A tyrosine on a strand of the mycobacterial lipoprotein LppH lay at the heart of the site occupied by a 117-residue nanobody, whose framework and CDR loops both met its side chain. All structures and binding outcomes described here came from computation, and none was measured.

Target sequence, possibly a single domain of LppH: MQSWSSCSNRRFVEVTPGQDDAAWTVADVVNDNGMLSSSQVQEGGDGWTCQRALTARNNVTIDIVTCAYSQPDLVAIGIANQIAAKVAKQ

Starting nanobody: QVQLAESGGGLVQPGGSLRLSCSASGGDIDYYAFGWYRQAPGKQRELVASIGNALLGLTNYADSVKGRFTISRDNVEKRVYLEMNNLKPEDTAVYYCNARYPPYKYWGQGTQVTVSS

Numbering is sequential along each chain and follows no antibody scheme. The target's tyrosine, Tyr69, formed hydrogen bonds with nanobody Tyr37, Asn98 and Arg100 and packed against Leu47 and Ser50. Around it, the framework met target Asp46, CDR1 met Trp48, CDR2 met Pro72 and Asp73, and CDR3 reached Thr16, Gln19, Gln42, Trp48 and Cys67. Each variant edited the best nanobody so far, called the parent, and was compared with it.

## Variant 1: Leu56Arg

Leu56 in CDR2, which packed against target Asp73, became arginine. The edit was predicted to be neutral and was not kept. Arg56 formed a salt bridge with Asp73 and a hydrogen bond to the backbone of target Pro72, but the cost of desolvating and ordering a long charged side chain may have cancelled these gains.

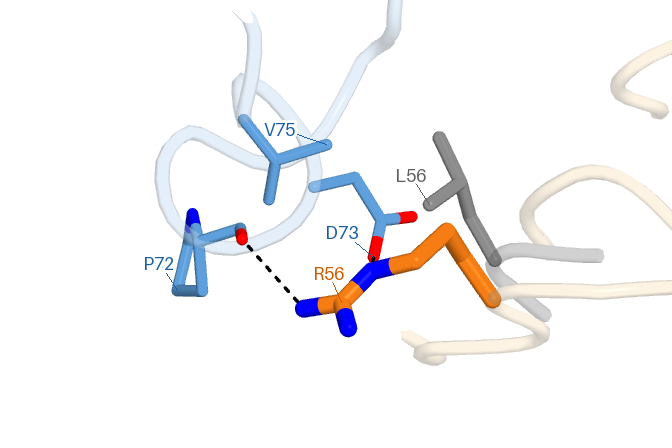
Leu56Arg beside target Pro72, Asp73 and Val75, with the old side chain gray, the new one orange and target residues blue. Dashes in these pictures mark polar contacts in a single prediction; the discussion ignores those that don't recur across predictions.

## Variant 2: Ser50Ile, Leu56Ile, Leu58Tyr

Three CDR2 residues changed: Ser50 had rested on target Tyr69, Leu56 on Asp73, and Leu58 on Pro72 and Asp73. The variant was expected to be a much weaker binder. It could not be placed reliably on the target. Branched isoleucine may have crowded Tyr69, though no edit could be blamed individually.

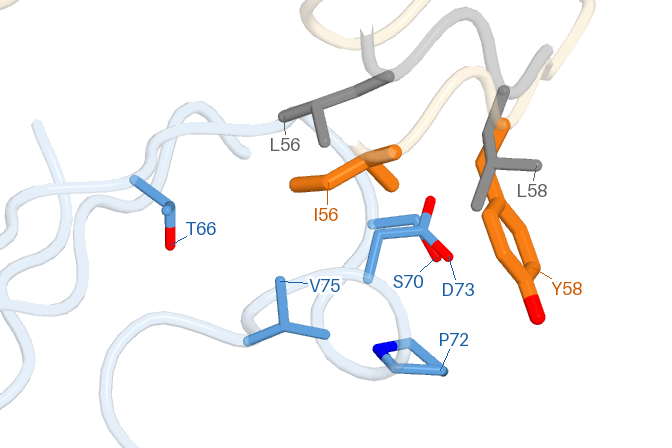
Leu58Tyr and Leu56Ile near target Thr66, Pro72, Asp73 and Val75.

## Variant 3: Asn98Ser

Serine replaced Asn98, a CDR3 residue hydrogen-bonded to target Tyr69. This was predicted to be beneficial, and the variant became the parent. Ser98 made no lasting target contact, and the nanobody's Arg100 also lost its hydrogen bond to Tyr69. The contacts did not explain the gain, although a smaller side chain may have eased local crowding.

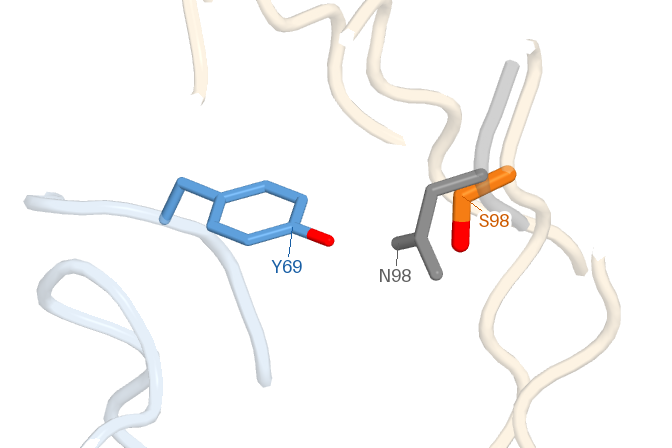
Asn98Ser beside target Tyr69.

## Variant 4: Arg100Phe

Arg100 in CDR3, which hydrogen-bonded to target Gln42 and lay against Trp48 and Tyr69, became phenylalanine. The edit was predicted to destabilize the complex severely, and no dependable pose emerged. Phenylalanine can pack against aromatic rings, but probably could not replace arginine's combination of reach, positive charge and hydrogen-bond donors.

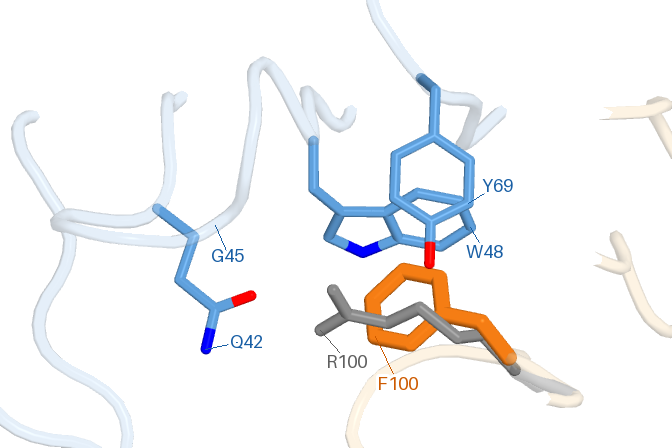
Arg100Phe laid onto the parent's pose, with target Gln42, Trp48 and Tyr69.

## Variant 5: Phe34Val, Leu58Tyr, Lys105Gln

Phe34 in CDR1 had grazed target Tyr69, Leu58 in CDR2 now rested on Gln71 and Pro72, and the backbone of Lys105 in CDR3 hydrogen-bonded to Gln19. With all three replaced, the nanobody was expected to be a stronger binder and became the parent.

Val34 and Gln105 kept their predecessors' contacts, while Tyr58 added target Val75. Elsewhere, nanobody Leu56 gained packing on Thr66, and Arg100 recovered its bond to Tyr69. A broad ring covering nonpolar proline and valine plausibly helped, but the credit belonged to the three edits together.

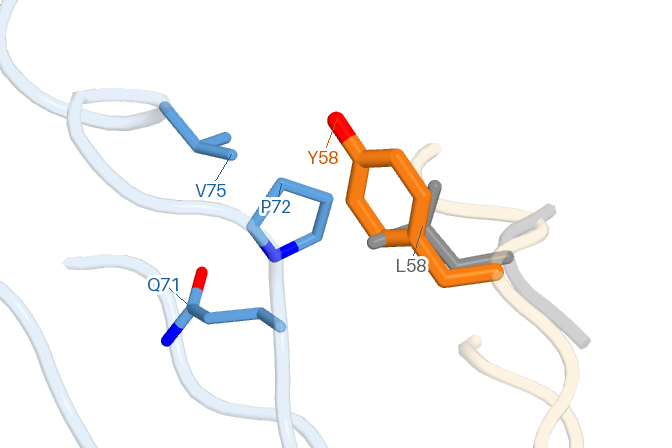
Leu58Tyr with target Gln71, Pro72 and Val75.

## Variant 6: Ser50Arg

Arginine took the place of Ser50, the small CDR2 residue against target Tyr69. The edit was predicted to be strongly deleterious. Arg50 still touched Tyr69 and added a hydrogen bond to the backbone of target Asp46, but its neighbors rearranged. Nanobody Leu47 lost Tyr69, Leu56 traded Thr66 for Asp73, Tyr58 traded Gln71 for Ser70, and Ala33 gained Tyr69. The extra bulk apparently disturbed a close fit.

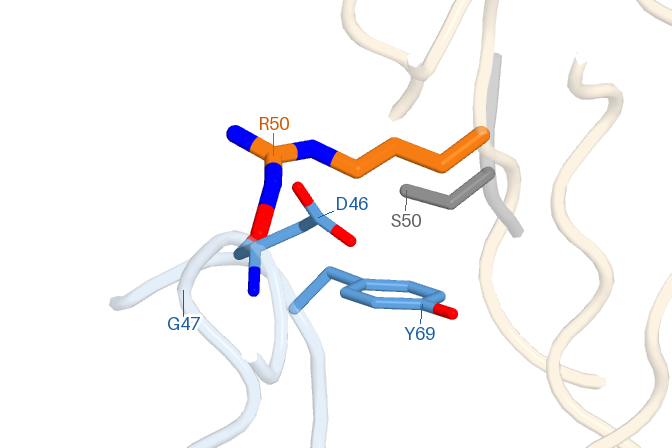
Ser50Arg with target Asp46, Gly47 and Tyr69.

## Variant 7: Pro103Leu

Pro103 in CDR3, resting on target Thr16, became leucine. The result was expected to be a weaker binder. Leu103 met target Glu14 instead. Nanobody Arg100 and framework Asn60 lost hydrogen bonds to Tyr69, Arg100 gained one to the Gly45 backbone, and Pro102 exchanged its packing on Trp48 for a backbone hydrogen bond. Proline's rigidity had probably held the loop in a better shape.

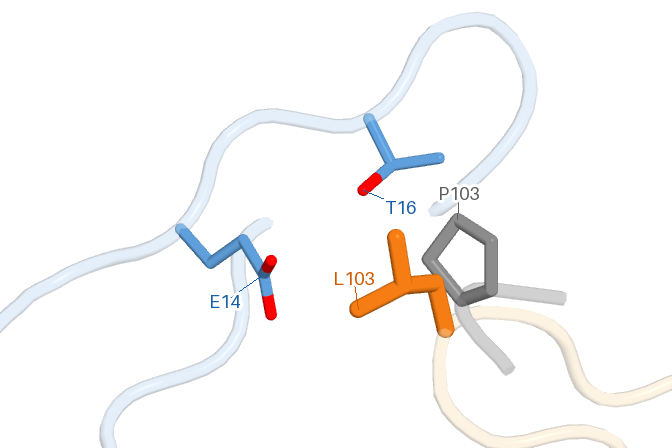
Pro103Leu with target Glu14 and Thr16.

## Variant 8: Gly35Lys, Tyr58Lys, Tyr104Gly

Gly35 in CDR1 had brushed target Tyr69, Tyr58 had covered Gln71, Pro72 and Val75, and Tyr104 in CDR3 had lain on Thr16 and Gln19. Replacing them was predicted to destabilize the complex greatly, leaving no trustworthy pose. The loss of two aromatic rings or the arrival of a long charged side chain near Tyr69 could each have contributed.

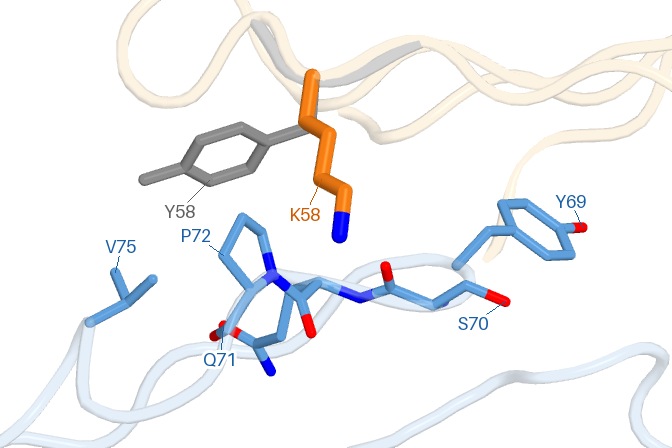
Tyr58Lys laid onto the parent's pose, with target Gln71, Pro72 and Val75.

## Variant 9: Gly35Asp, Tyr58Phe, Arg100Gly

These edits changed Gly35 at the edge of target Tyr69, Tyr58 over Gln71, Pro72 and Val75, and Arg100, which bonded to Gln42 and Tyr69 and packed on Trp48. A far weaker binder was expected, and its placement was uncertain. Removing the arginine side chain seemed a likelier cause than removing tyrosine's hydroxyl, but the added aspartate might also have mattered.

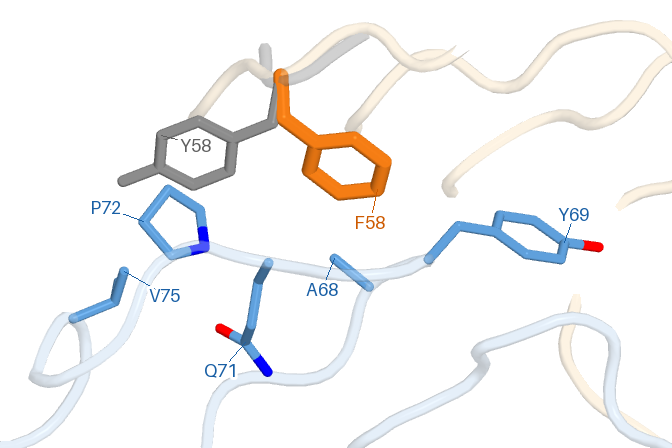
Tyr58Phe laid onto the parent's pose, with target Gln71, Pro72 and Val75.

## Variant 10: Pro102Leu

Leucine replaced Pro102, which sat in CDR3 against target Trp48 and Cys67. The edit was predicted to be deleterious. Leu102 kept Cys67 and reached target Trp24 and Cys50 but left Trp48, while nanobody Arg100 lost its bond to Tyr69. The new hydrophobic contacts apparently did not make up for a compact, rigid ring lying on the tryptophan.

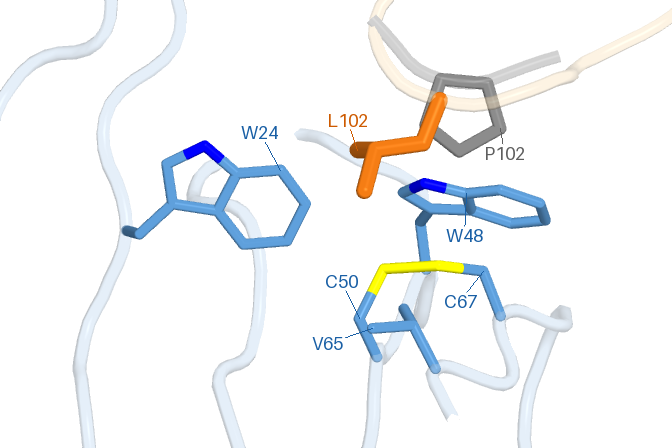
Pro102Leu among target Trp24, Trp48, Cys50 and Cys67.

## Variant 11: Leu56Tyr, Tyr58Met, Arg100Leu

Leu56 had touched target Thr66, Tyr58 had covered Gln71, Pro72 and Val75, and Arg100 had linked Gln42, Trp48 and Tyr69. Together, the edits were predicted to be highly deleterious. The nanobody adopted a different pose, with Tyr56 on target Val75 and Ile79, Met58 on Thr66, and Leu100 on Trp24 and Cys50. Losing arginine's directional bonds may have let it slide to a poorer fit.

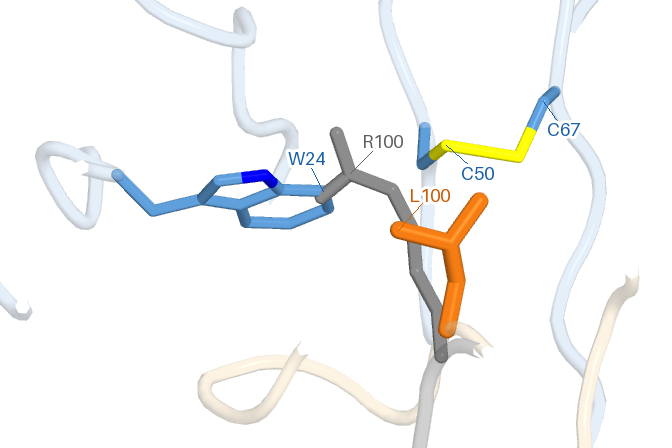
Arg100Leu with the parent laid onto the new pose, near target Trp24, Cys50 and Cys67.

## Variant 12: Ala33Tyr, Val34Thr, Pro103Val

In CDR1, Ala33 had packed on target Trp48 and Val34 had skimmed Tyr69, while Pro103 in CDR3 had met Thr16. The triple variant was expected to be a much weaker binder, and no convincing pose was found. Tyrosine may have been too large beside Trp48, and losing the proline may again have loosened CDR3.

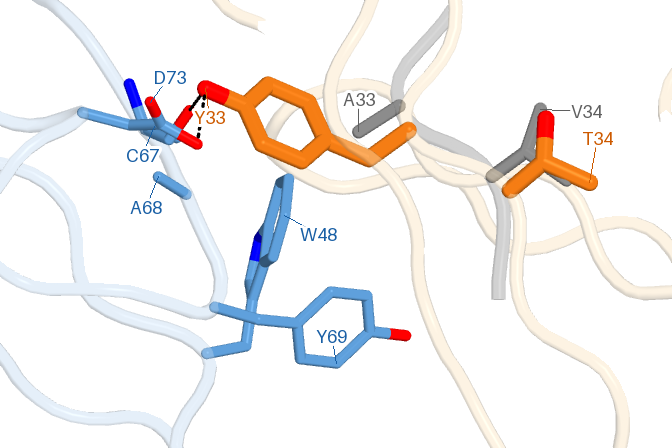
Ala33Tyr and Val34Thr near target Trp48, Cys67 and Tyr69.

## Variant 13: Gly52Ala

Gly52 in CDR2, which had no persistent target contact, became alanine. The edit was predicted to stabilize the complex and was carried into the parent. Ala52 made only glancing contact with target Ala68. Its methyl group may have filled a small gap or restricted the flexible backbone of the loop.

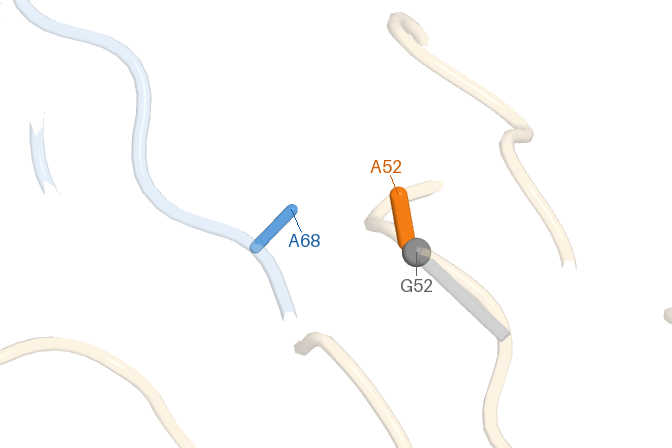
Gly52Ala beside target Ala68.

## Variant 14: Ser50Trp

Ser50, still against target Tyr69, became tryptophan. The prediction was strongly deleterious, with no reliable pose. Isoleucine, arginine and tryptophan differ in chemistry but are all larger than serine, so limited room was the simplest explanation consistent with all three.

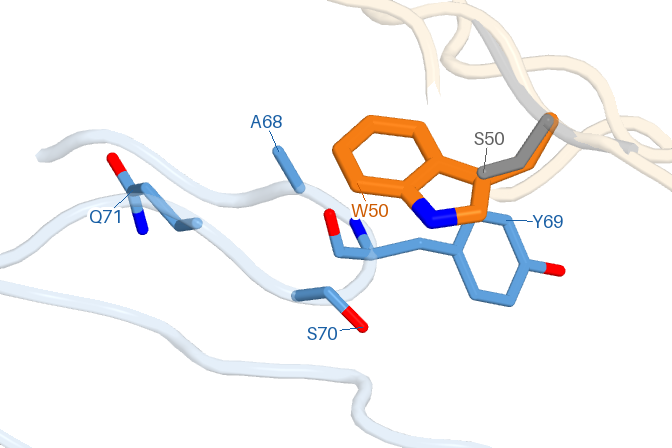
Ser50Trp laid onto the parent's pose, with target Ala68, Tyr69, Ser70 and Gln71.

## Variant 15: Gly35Asp, Arg100Tyr, Pro103Asn

Gly35 had bordered target Tyr69, Arg100 had engaged Gln42, Trp48 and Tyr69, and Pro103 had rested on Thr16. Their replacement was predicted to destabilize the complex severely, and the binding arrangement was unresolved. Tyrosine offers a hydroxyl but no positive charge, so it may have been a poor substitute for arginine, although the other edits confounded the comparison.

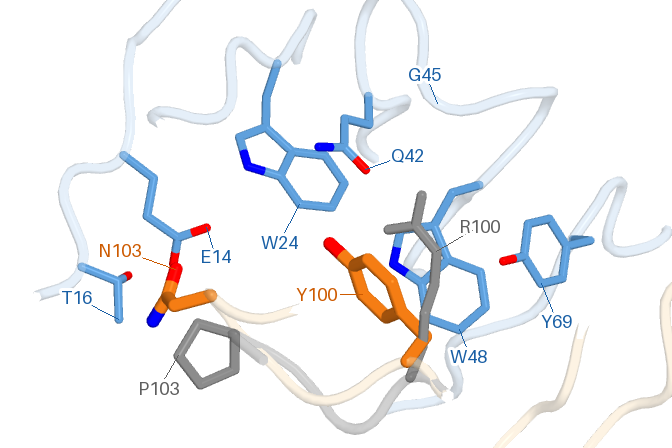
Arg100Tyr and Pro103Asn laid onto the parent's pose, with target Thr16, Gln42, Trp48 and Tyr69.

## Variant 16: Gly35Trp, Leu56Ala, Tyr58Gly

This variant enlarged Gly35 beside target Tyr69 and trimmed both Leu56, on Thr66, and Tyr58, now on Pro72 and Val75. It was expected to be a far weaker binder and could not be positioned with confidence. The edits plausibly stripped away CDR2 packing while crowding the center of the interface.

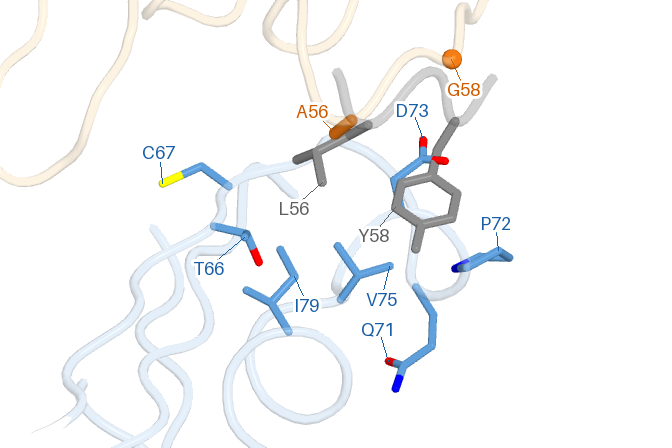
Leu56Ala and Tyr58Gly near target Thr66, Pro72 and Val75.

## Variant 17: Arg100Pro

Proline replaced Arg100, which had hydrogen-bonded to target Gln42 and Tyr69 and packed on Trp48 and Tyr69. This single edit was predicted to be highly deleterious and yielded no credible pose. Like phenylalanine, proline lacks arginine's charge and side-chain donors, and it may also have distorted CDR3.

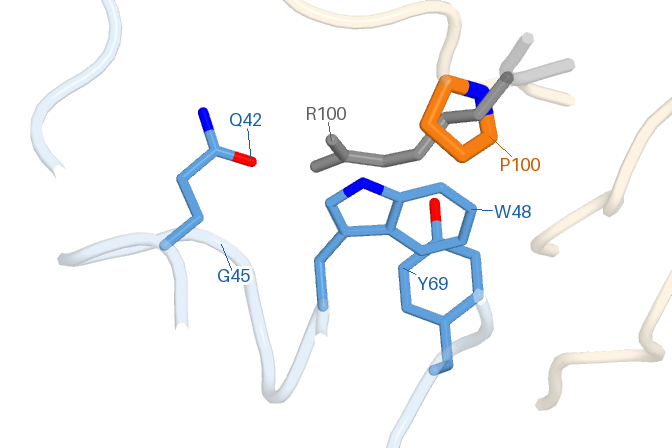
Arg100Pro laid onto the parent's pose, with target Gln42, Trp48 and Tyr69.

## Variant 18: Leu56Tyr, Tyr58Glu, Tyr104Asp

Leu56 had packed on target Thr66, Tyr58 on Pro72 and Val75, and Tyr104 on Thr16 and Gln19. The combination was predicted to destabilize the complex greatly, again without a dependable pose. Exchanging two rings for carboxylates probably sacrificed packing and put charge against uncharged surface, though no edit was isolated.

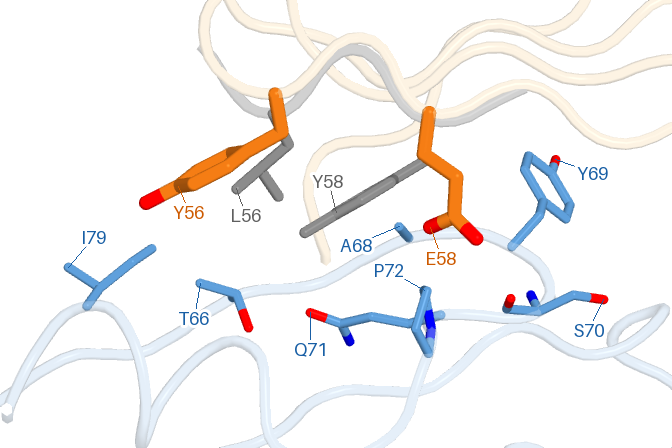
Leu56Tyr and Tyr58Glu laid onto the parent's pose, with target Thr66, Gln71 and Pro72.

## What the target wanted

The best design was variant 13, which carried Phe34Val, Gly52Ala, Leu58Tyr, Asn98Ser and Lys105Gln. It was expected to be a much stronger binder than the starting nanobody, although its modelled interface was only moderately confident.

Final nanobody: QVQLAESGGGLVQPGGSLRLSCSASGGDIDYYAVGWYRQAPGKQRELVASIANALLGYTNYADSVKGRFTISRDNVEKRVYLEMNNLKPEDTAVYYCSARYPPYQYWGQGTQVTVSS

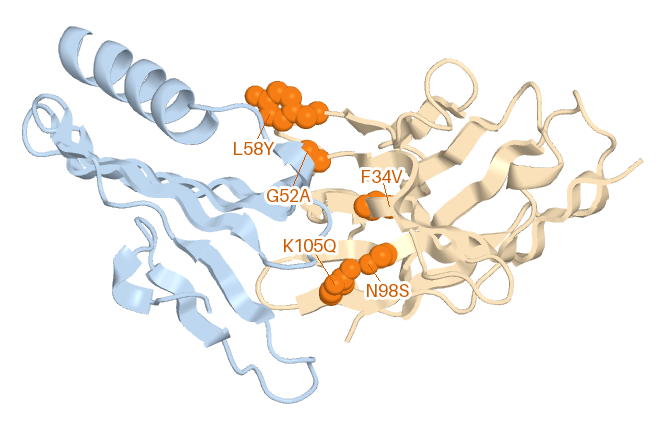
The final complex, with the target pale blue, the nanobody pale orange and side chains that differ from the start as orange spheres.

The predictions favored a close fit around target Tyr69 and Trp48. On the nanobody, this meant arginine at 100 to reach Gln42 and lie against both rings, prolines at 102 and 103, and small side chains at 50, 52 and 98. Framework Tyr37, Leu47 and Asn60 supplied further contacts with Tyr69, the first two also with Asp46, but were never edited.

With less certainty, since the evidence came from combined edits, the predictions favored tyrosine at 58 over target Pro72 and Val75, tyrosine at 104 over Thr16 and Gln19, and small residues at 33 and 35. Position 105 bonded through its backbone, and position 56 accepted leucine or arginine. They argued against enlarging Ser50, replacing Arg100 or either CDR3 proline, and trading established packing for a new hydrogen bond or a larger hydrophobic side chain.